# A nanobody against a PilZ domain-containing protein

An arginine stood out among the leucines and valines on the strands of this site, part of a PilZ domain-containing protein from Methylobacteriaceae. The binder was a nanobody, and residues are numbered sequentially along each chain. Every structure and outcome here came from computation, not from experiment.

Target sequence: MADWREAVSRGDRPARTPSPKRFRVMQQGRIVLGPEHLLPCIVRDLSPRGASLRLPRPTALPERFDLVIAGHELRTVAVQLRWQRADFAGVTFLPRD

Starting nanobody, the first running best: QVQLQESGGGLVQPGGSLRLSCAASGSISSYVFMGWYRQPPGKQREWVATIFVDGLLVYADSVKGRFAISRDNAKNTVYLQMNDLKPEDTAVYYCNANNLRTDSWGQGTQVTVSS

This is the structural model for those sequences.
């Protein structure tokens, strides 16, 4: 669960948020492709809505997958693949099941 | 759901060391990651360290260079070696295991670092 989404929603403001700035974070990540298939990645930048990732090599990604991000906190998010080019990919965050 | 039991906590002087253990009731290799969190007195639980099933180790900035996470898959146990302990490391330490469907927690072990 991404804690900043919960923190933003604690006030009287509606759940709607403005388009947030992306921050360069360069955090370790893991793309979970199956029970025994983890693909390492670097989370290059991060916003409340999504992230860009660098893969160790060009690898076809499914339309949806789980991403684990090791930043100041350990975060697990479901993501939607939006674009992929060479060893880079862009994703948006989805609600968890 | 796996059951997790922490041990190895105690009272230690600043600069001392402790090794925490987290024994699991089942295979730990079936979890995407396992790790340690801690709850200092009067504060929220905070992340400490994680070991991923593929062997990646990640640490919170406050413990880098002082703490080391490891595992023994044959014993279904994860360890936290804590060196150069400081009063701010005082907390209840919790073991966690996550397979992306379930999030399992132990009951905690107290670590107190005091003069």
């Amino acid at each position: 669960m991404a804690d900043w989404r919960e923190a933003v929603s604690r006030g009287d403001r509606p759940a709607r948020t403005p388009s947030p700035k992306r921050f360069r974070v360069m955090q370790q990540g893991r793309i979970v492709l199956g029970p025994e298939h983890l693909l390492p990645c670097i989370v290059r930048d991060l916003s409340p809505r999504g992230a860009s990732l660098r893969l160790p090599r060009p690898t076809a990604l499914p339309e949806r997958f789980d991403l684990v991000i090791a930043g100041h906190e350990l975060r697990t998010v479901a993501v939607q693949l939006r674009w992929q080019r060479a060893d880079f990919a862009g994703v948006t965050f989805l609600p968890r099941d | 759901q796996v059951q997790l039991q922490e041990s190895g906590g105690g009272l230690v002087q600043p600069g001392g060391s402790l090794r925490l253990s987290c024994a699991a009731s089942g295979s730990i290799s079936s979890y995407v990651f396992m790790g340690w969190y801690r709850q200092p007195p009067g504060k929220q639980r905070e992340w400490v360290a994680t070991i991923f099933v593929d062997g990646l180790l990640v640490y919170a900035d406050s413990v880098k260079g002082r703490f080391a996470i490891s595992r023994d898959n044959a014993k279904n146990t994860v360890y936290l070696q804590m060196n150069d302990l400081k009063p701010e490391d005082t907390a209840v330490y919790y073991c966690n295991a996550n397979n992306l469907r379930t999030d399992s927690w132990g009951q905690g072990t107290q670590v107190t670092v005091s003069s």

## The nonpolar patch and Arg30

The first design combined V32L, T50V, D54V and L100A. Binder Val32 had touched target Leu38, and binder Thr50 target Leu74. Binder Asp54 had formed a salt bridge with target Arg30, while Leu100 in CDR3 lay against target Val32, Asp66 and Thr76. The design ranked far worse, with no reliable pose. Losing the charge pair may have contributed.

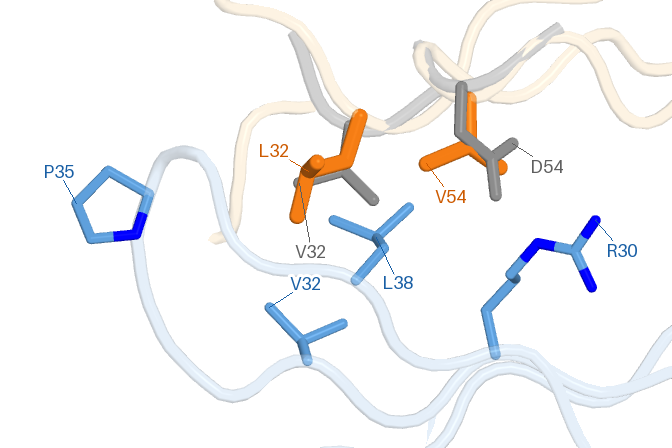
D54V and V32L overlaid on the earlier pose near target Arg30 and Leu38, with old side chains gray, new ones orange and target residues blue. These views use one predicted model apiece and draw its polar contacts as dashes; the text goes by what most predictions agree on, which may be fewer bonds.

T50N, F52I, V53A and V58I came next. Besides Thr50, these replaced binder Phe52, which rested on target Arg30, Val68 and Leu74, and binder Val53 and Val58, which met target Leu38 and Ala70 respectively. The modelled interaction became much weaker and its geometry uncertain. Smaller side chains at 52 and 53 perhaps left nonpolar surface uncovered.

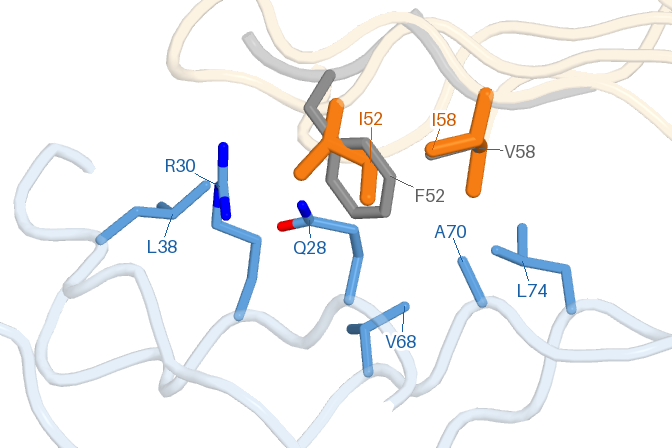
F52I and V58I overlaid on the earlier pose near target Arg30, Val68 and Ala70.

V32N, F33Q, T50R and L100S put polar groups at binder positions facing largely nonpolar surface, including Phe33, which had covered target Val68 and Leu74. The calculation strongly disfavored this design and could not place it confidently. Burying so many polar groups together was probably costly.

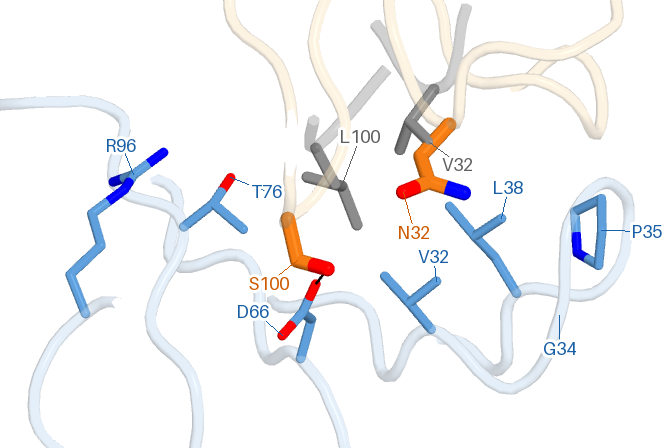
L100S and V32N near target Val32, Leu38 and Thr76.

D54F, V58I and L100K altered the binder's contacts with target Arg30, Ala70 and the patch around Thr76, respectively. This design ranked worse and lacked a dependable pose. Phenylalanine could not keep the salt bridge, although that loss was not tested separately.

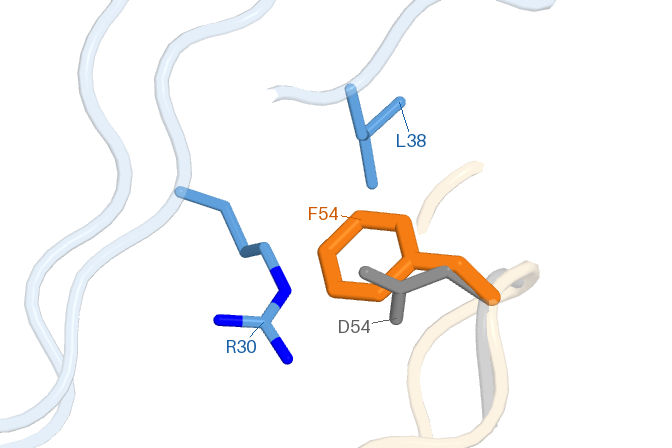
D54F overlaid on the earlier pose near target Arg30 and Leu38.

F33Y, D54N and L56F changed the binder's ring over target Leu74, its salt-bridging aspartate, and Leu56, which had leaned on target Gln28 and Arg30. The predicted interaction weakened sharply, leaving no credible pose. A neutral amide and a bulky ring may together have suited the arginine poorly.

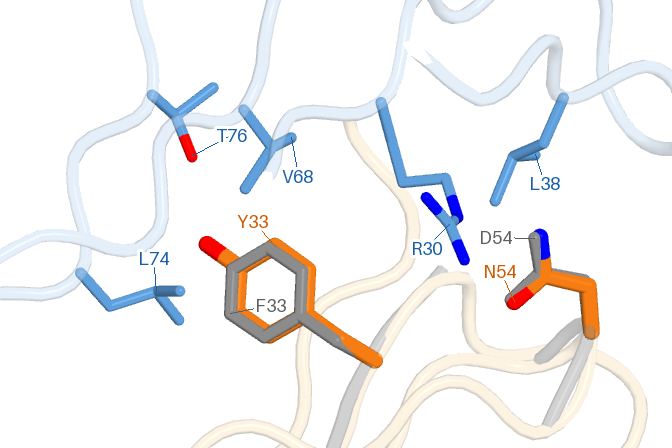
D54N and F33Y overlaid on the earlier pose near target Arg30, Val68 and Leu74.

Another design joined V32L, F33Y and L56S, at binder positions that had touched target Leu38, Val68 with Leu74, and Gln28 with Arg30, respectively. It ranked better and became the running best. Binder Leu32 reached target Val32 as well as Leu38, Tyr33 kept only Leu74, and Ser56 hydrogen-bonded to Arg30. Nearby, binder Val53 gained target Glu36 and Val58 gained Gln28, while Phe52 and Asp54 lay against Leu38, having left Leu74 and Arg30 respectively. The longer leucine and the new hydrogen bond plausibly helped, but neither was isolated.

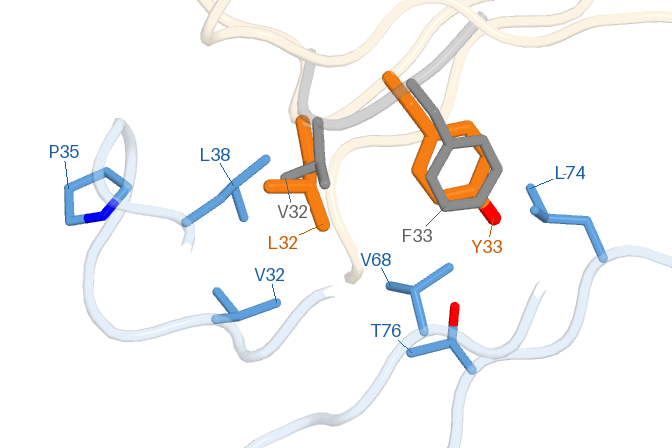
F33Y and V32L near target Val32, Leu38 and Leu74.

## CDR2 and the neighboring CDR1 ring

Y33F, F52Y and V53A were made on this new background. Binder Tyr33 had touched target Leu74, Phe52 had spanned Arg30, Leu38 and Val68, and Val53 had met Glu36 and Leu38. The design ranked far worse, its placement unresolved. A hydroxyl at 52 may have fitted the nonpolar patch badly, or alanine may have been too short.

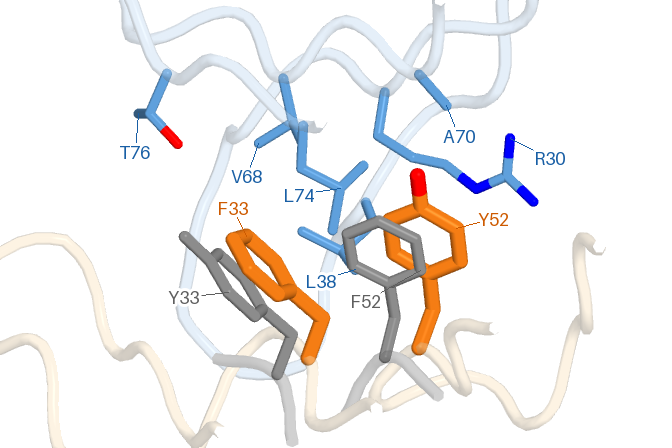
F52Y and Y33F near target Arg30, Val68 and Leu74.

Y33F was also tried with V53I, S56F and L57K. These further swaps replaced the binder's valine beside target Glu36, its serine bonded to Arg30, and Leu57, which only grazed Gln28 and Arg30. The combination was heavily disfavored by the calculation, and no trustworthy pose emerged. Phenylalanine could not supply the serine's hydrogen bond, and lysine may have been repelled by the arginine.

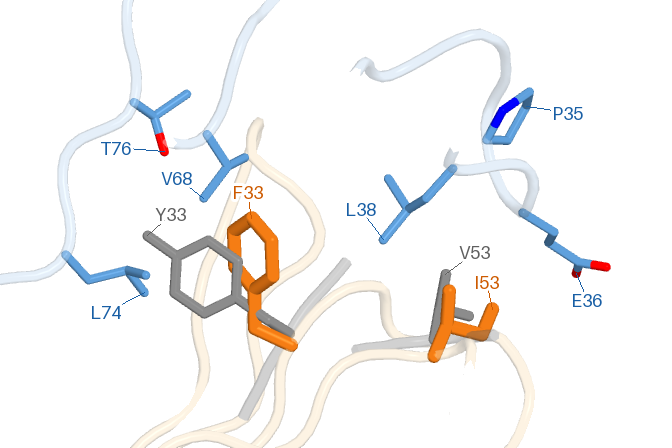
V53I and Y33F near target Glu36, Leu38 and Leu74.

F52K, L57Q and L100K replaced the binder's ring over target Arg30, Leu38 and Val68, the peripheral Leu57, and the leucine on target Val32, Asp66 and Thr76. A much weaker modelled interaction followed, without a settled pose. The lysines would have brought positive charge near target Arg30 and Arg96, a possible cause.

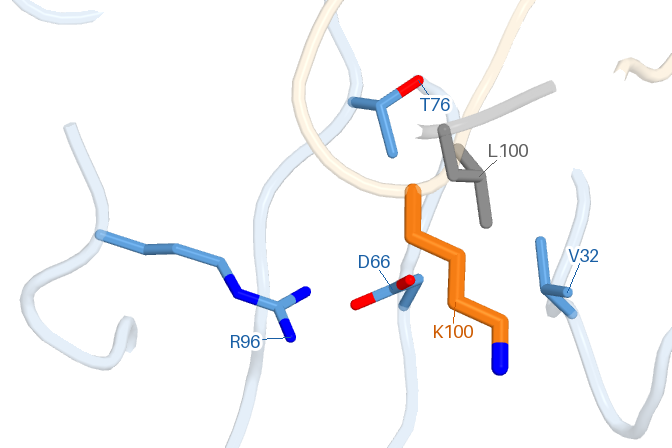
L100K near target Asp66, Thr76 and Arg96.

D54L alone replaced the binder aspartate that now touched target Leu38. It ranked far worse and gave no convincing pose. The contacts did not explain this, since leucine would seem a natural partner for leucine. Aspartate may instead have supported the CDR2 turn or complemented the nearby positive charge.

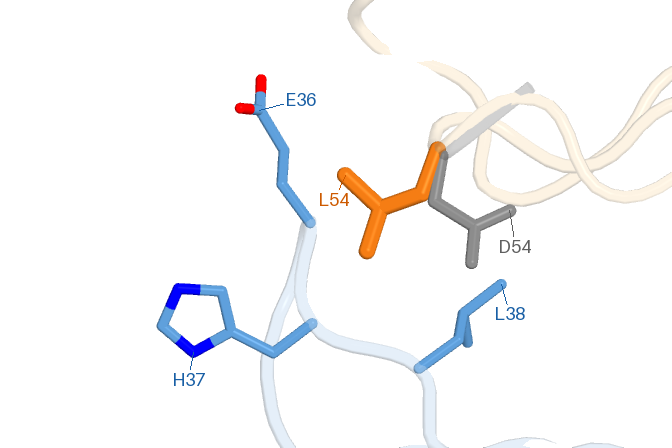
D54L overlaid on the earlier pose near target Glu36, His37 and Leu38.

Y33F alone removed the hydroxyl from the binder ring on target Leu74. The calculation favored it, making this design the running best. Phe33 still touched Leu74, and binder Val53 lost target Leu38, so the contacts offered no clear reason. The result did suggest that other swaps had caused the earlier setbacks involving Y33F.

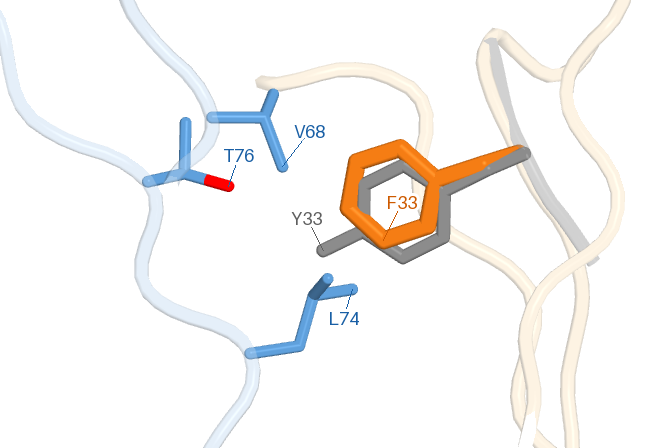
Y33F near target Val68, Leu74 and Thr76.

The next design carried S29K, F33M, F52I and S56D. Binder Ser29 had skimmed target Glu36, Phe33 had covered Leu74, Phe52 had lain across Arg30, Leu38 and Val68, and Ser56 had bonded to Arg30. Predicted binding fell steeply and the pose was uncertain. Removing both rings probably cost more than any new charge pairing could repay.

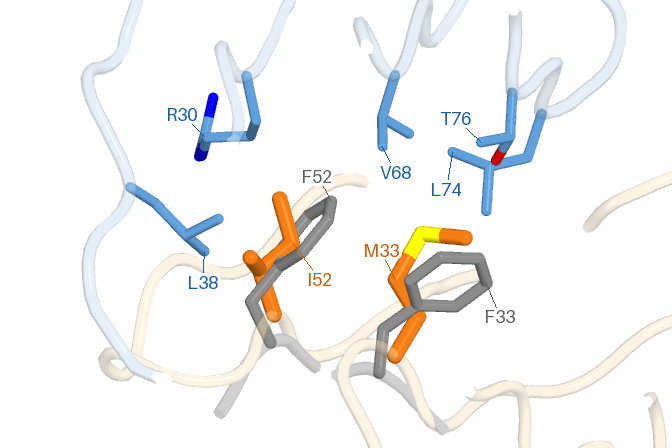
F33M and F52I overlaid on the earlier pose near target Arg30, Val68 and Leu74.

L57A shortened a binder side chain that scarcely reached target Gln28 and Arg30. The ranking was essentially unchanged, and the swap was not kept. Ala57 still brushed Arg30, while binder Asp54 lost target Leu38. The side chain at 57 apparently contributed little.

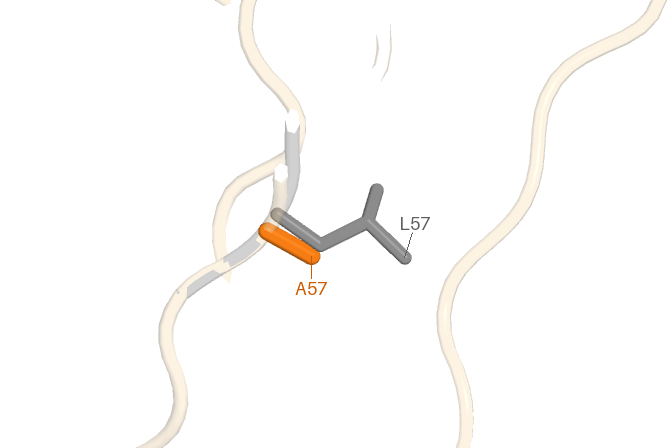
L57A, with no target residue close enough to be drawn.

L32F, F33Y, F52R and D54P followed. Binder Leu32, Phe52 and Asp54 had all touched target Leu38, and Phe33 had touched Leu74. The design ranked far worse and could not be positioned reliably. Arginine at 52 would have faced target Arg30, and proline may have distorted the turn.

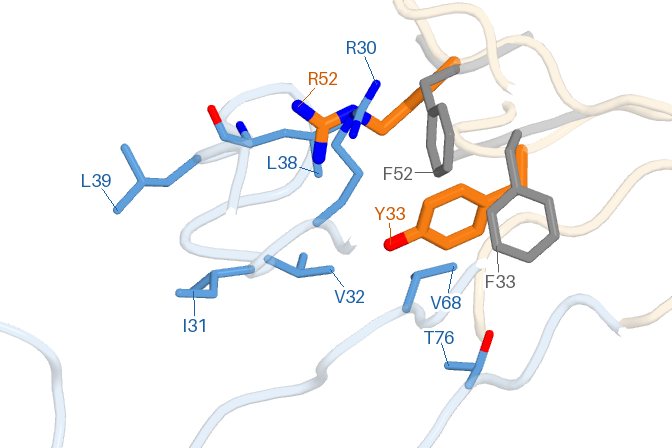
F33Y and F52R overlaid on the earlier pose near target Arg30, Leu38 and Val68.

## The surface from Gln28 to Leu74

F33Y, T50Q, V58I and L100G were then combined. Binder Phe33 and Thr50 had touched target Leu74, Val58 had met Gln28 and Ala70, and Leu100 by then touched only Asp66. The modelled interaction grew stronger, and all these swaps entered the running best. Binder Tyr33 covered target Val68 and Leu74, Gln50 stayed on Leu74, Ile58 spanned Gln28 and Leu74, and Gly100 made only faint contact with Thr76 and Arg96.

The framework also engaged further: binder Tyr37 touched target Glu73 and hydrogen-bonded to the Leu74 backbone, while binder Gln44 bonded to target His72. The swaps may together have let the framework settle closer, though none could be credited individually.

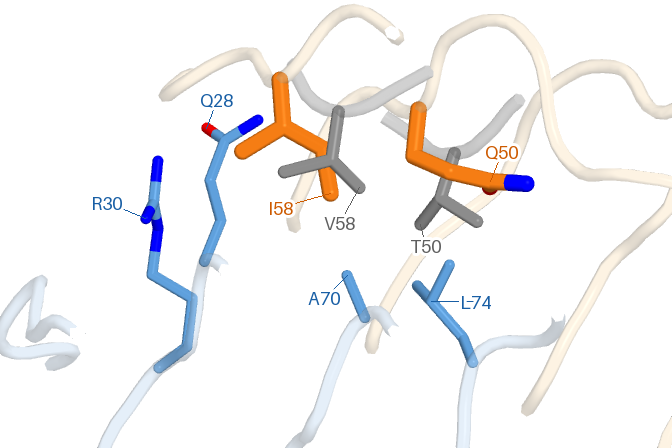
V58I and T50Q near target Gln28, Ala70 and Leu74.

V53K, D54H, S56Q and I58E replaced binder residues contacting target Glu36, Leu38, Arg30, and Gln28 with Leu74, respectively. The calculation strongly disfavored the design, and its pose was doubtful. Losing Asp54 and placing a carboxylate beside target Leu74 were both plausible causes.

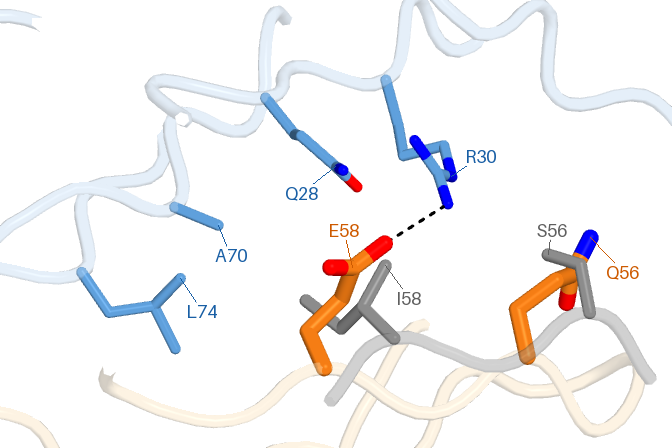
I58E and S56Q near target Gln28, Arg30 and Leu74.

## The overall best design

The best design carried V32L, F33Y, T50Q, L56S, V58I and L100G. It ranked far better than the start, and its interface was confidently predicted.

Final sequence: QVQLQESGGGLVQPGGSLRLSCAASGSISSYLYMGWYRQPPGKQREWVAQIFVDGSLIYADSVKGRFAISRDNAKNTVYLQMNDLKPEDTAVYYCNANNGRTDSWGQGTQVTVSS

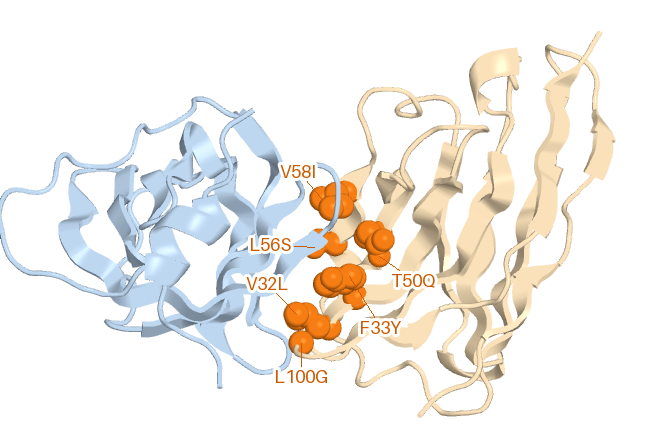
The final complex, with the target pale blue, the binder pale orange and side chains that differ from the start as orange spheres.

## What the predictions favored

The predictions favored nonpolar cover for target Val32, Leu38, Val68 and Leu74, supplied by binder Leu32, Phe52, Ile58 and a ring at 33. Phenylalanine beat tyrosine at 33 in the direct comparison, although the best design held tyrosine. Binder position 50 accommodated glutamine, 100 accommodated glycine, and 57 tolerated alanine.

Polar contacts framed this patch. Small, neutral binder Ser56 bonded to target Arg30, and the backbones of binder Leu57 and Tyr59 bonded to Arg30 and Gln28 respectively. Framework Tyr37, Gln44, Arg45 and Trp47 held the target stretch from Ala70 to Leu74.

The clearest swap to avoid was D54L, and no design lacking binder Asp54 was favored. Replacing binder Phe52 or Val53, putting larger or charged side chains at 56, and adding positive charge near the target's arginines also accompanied poorer rankings, though only ever alongside other swaps.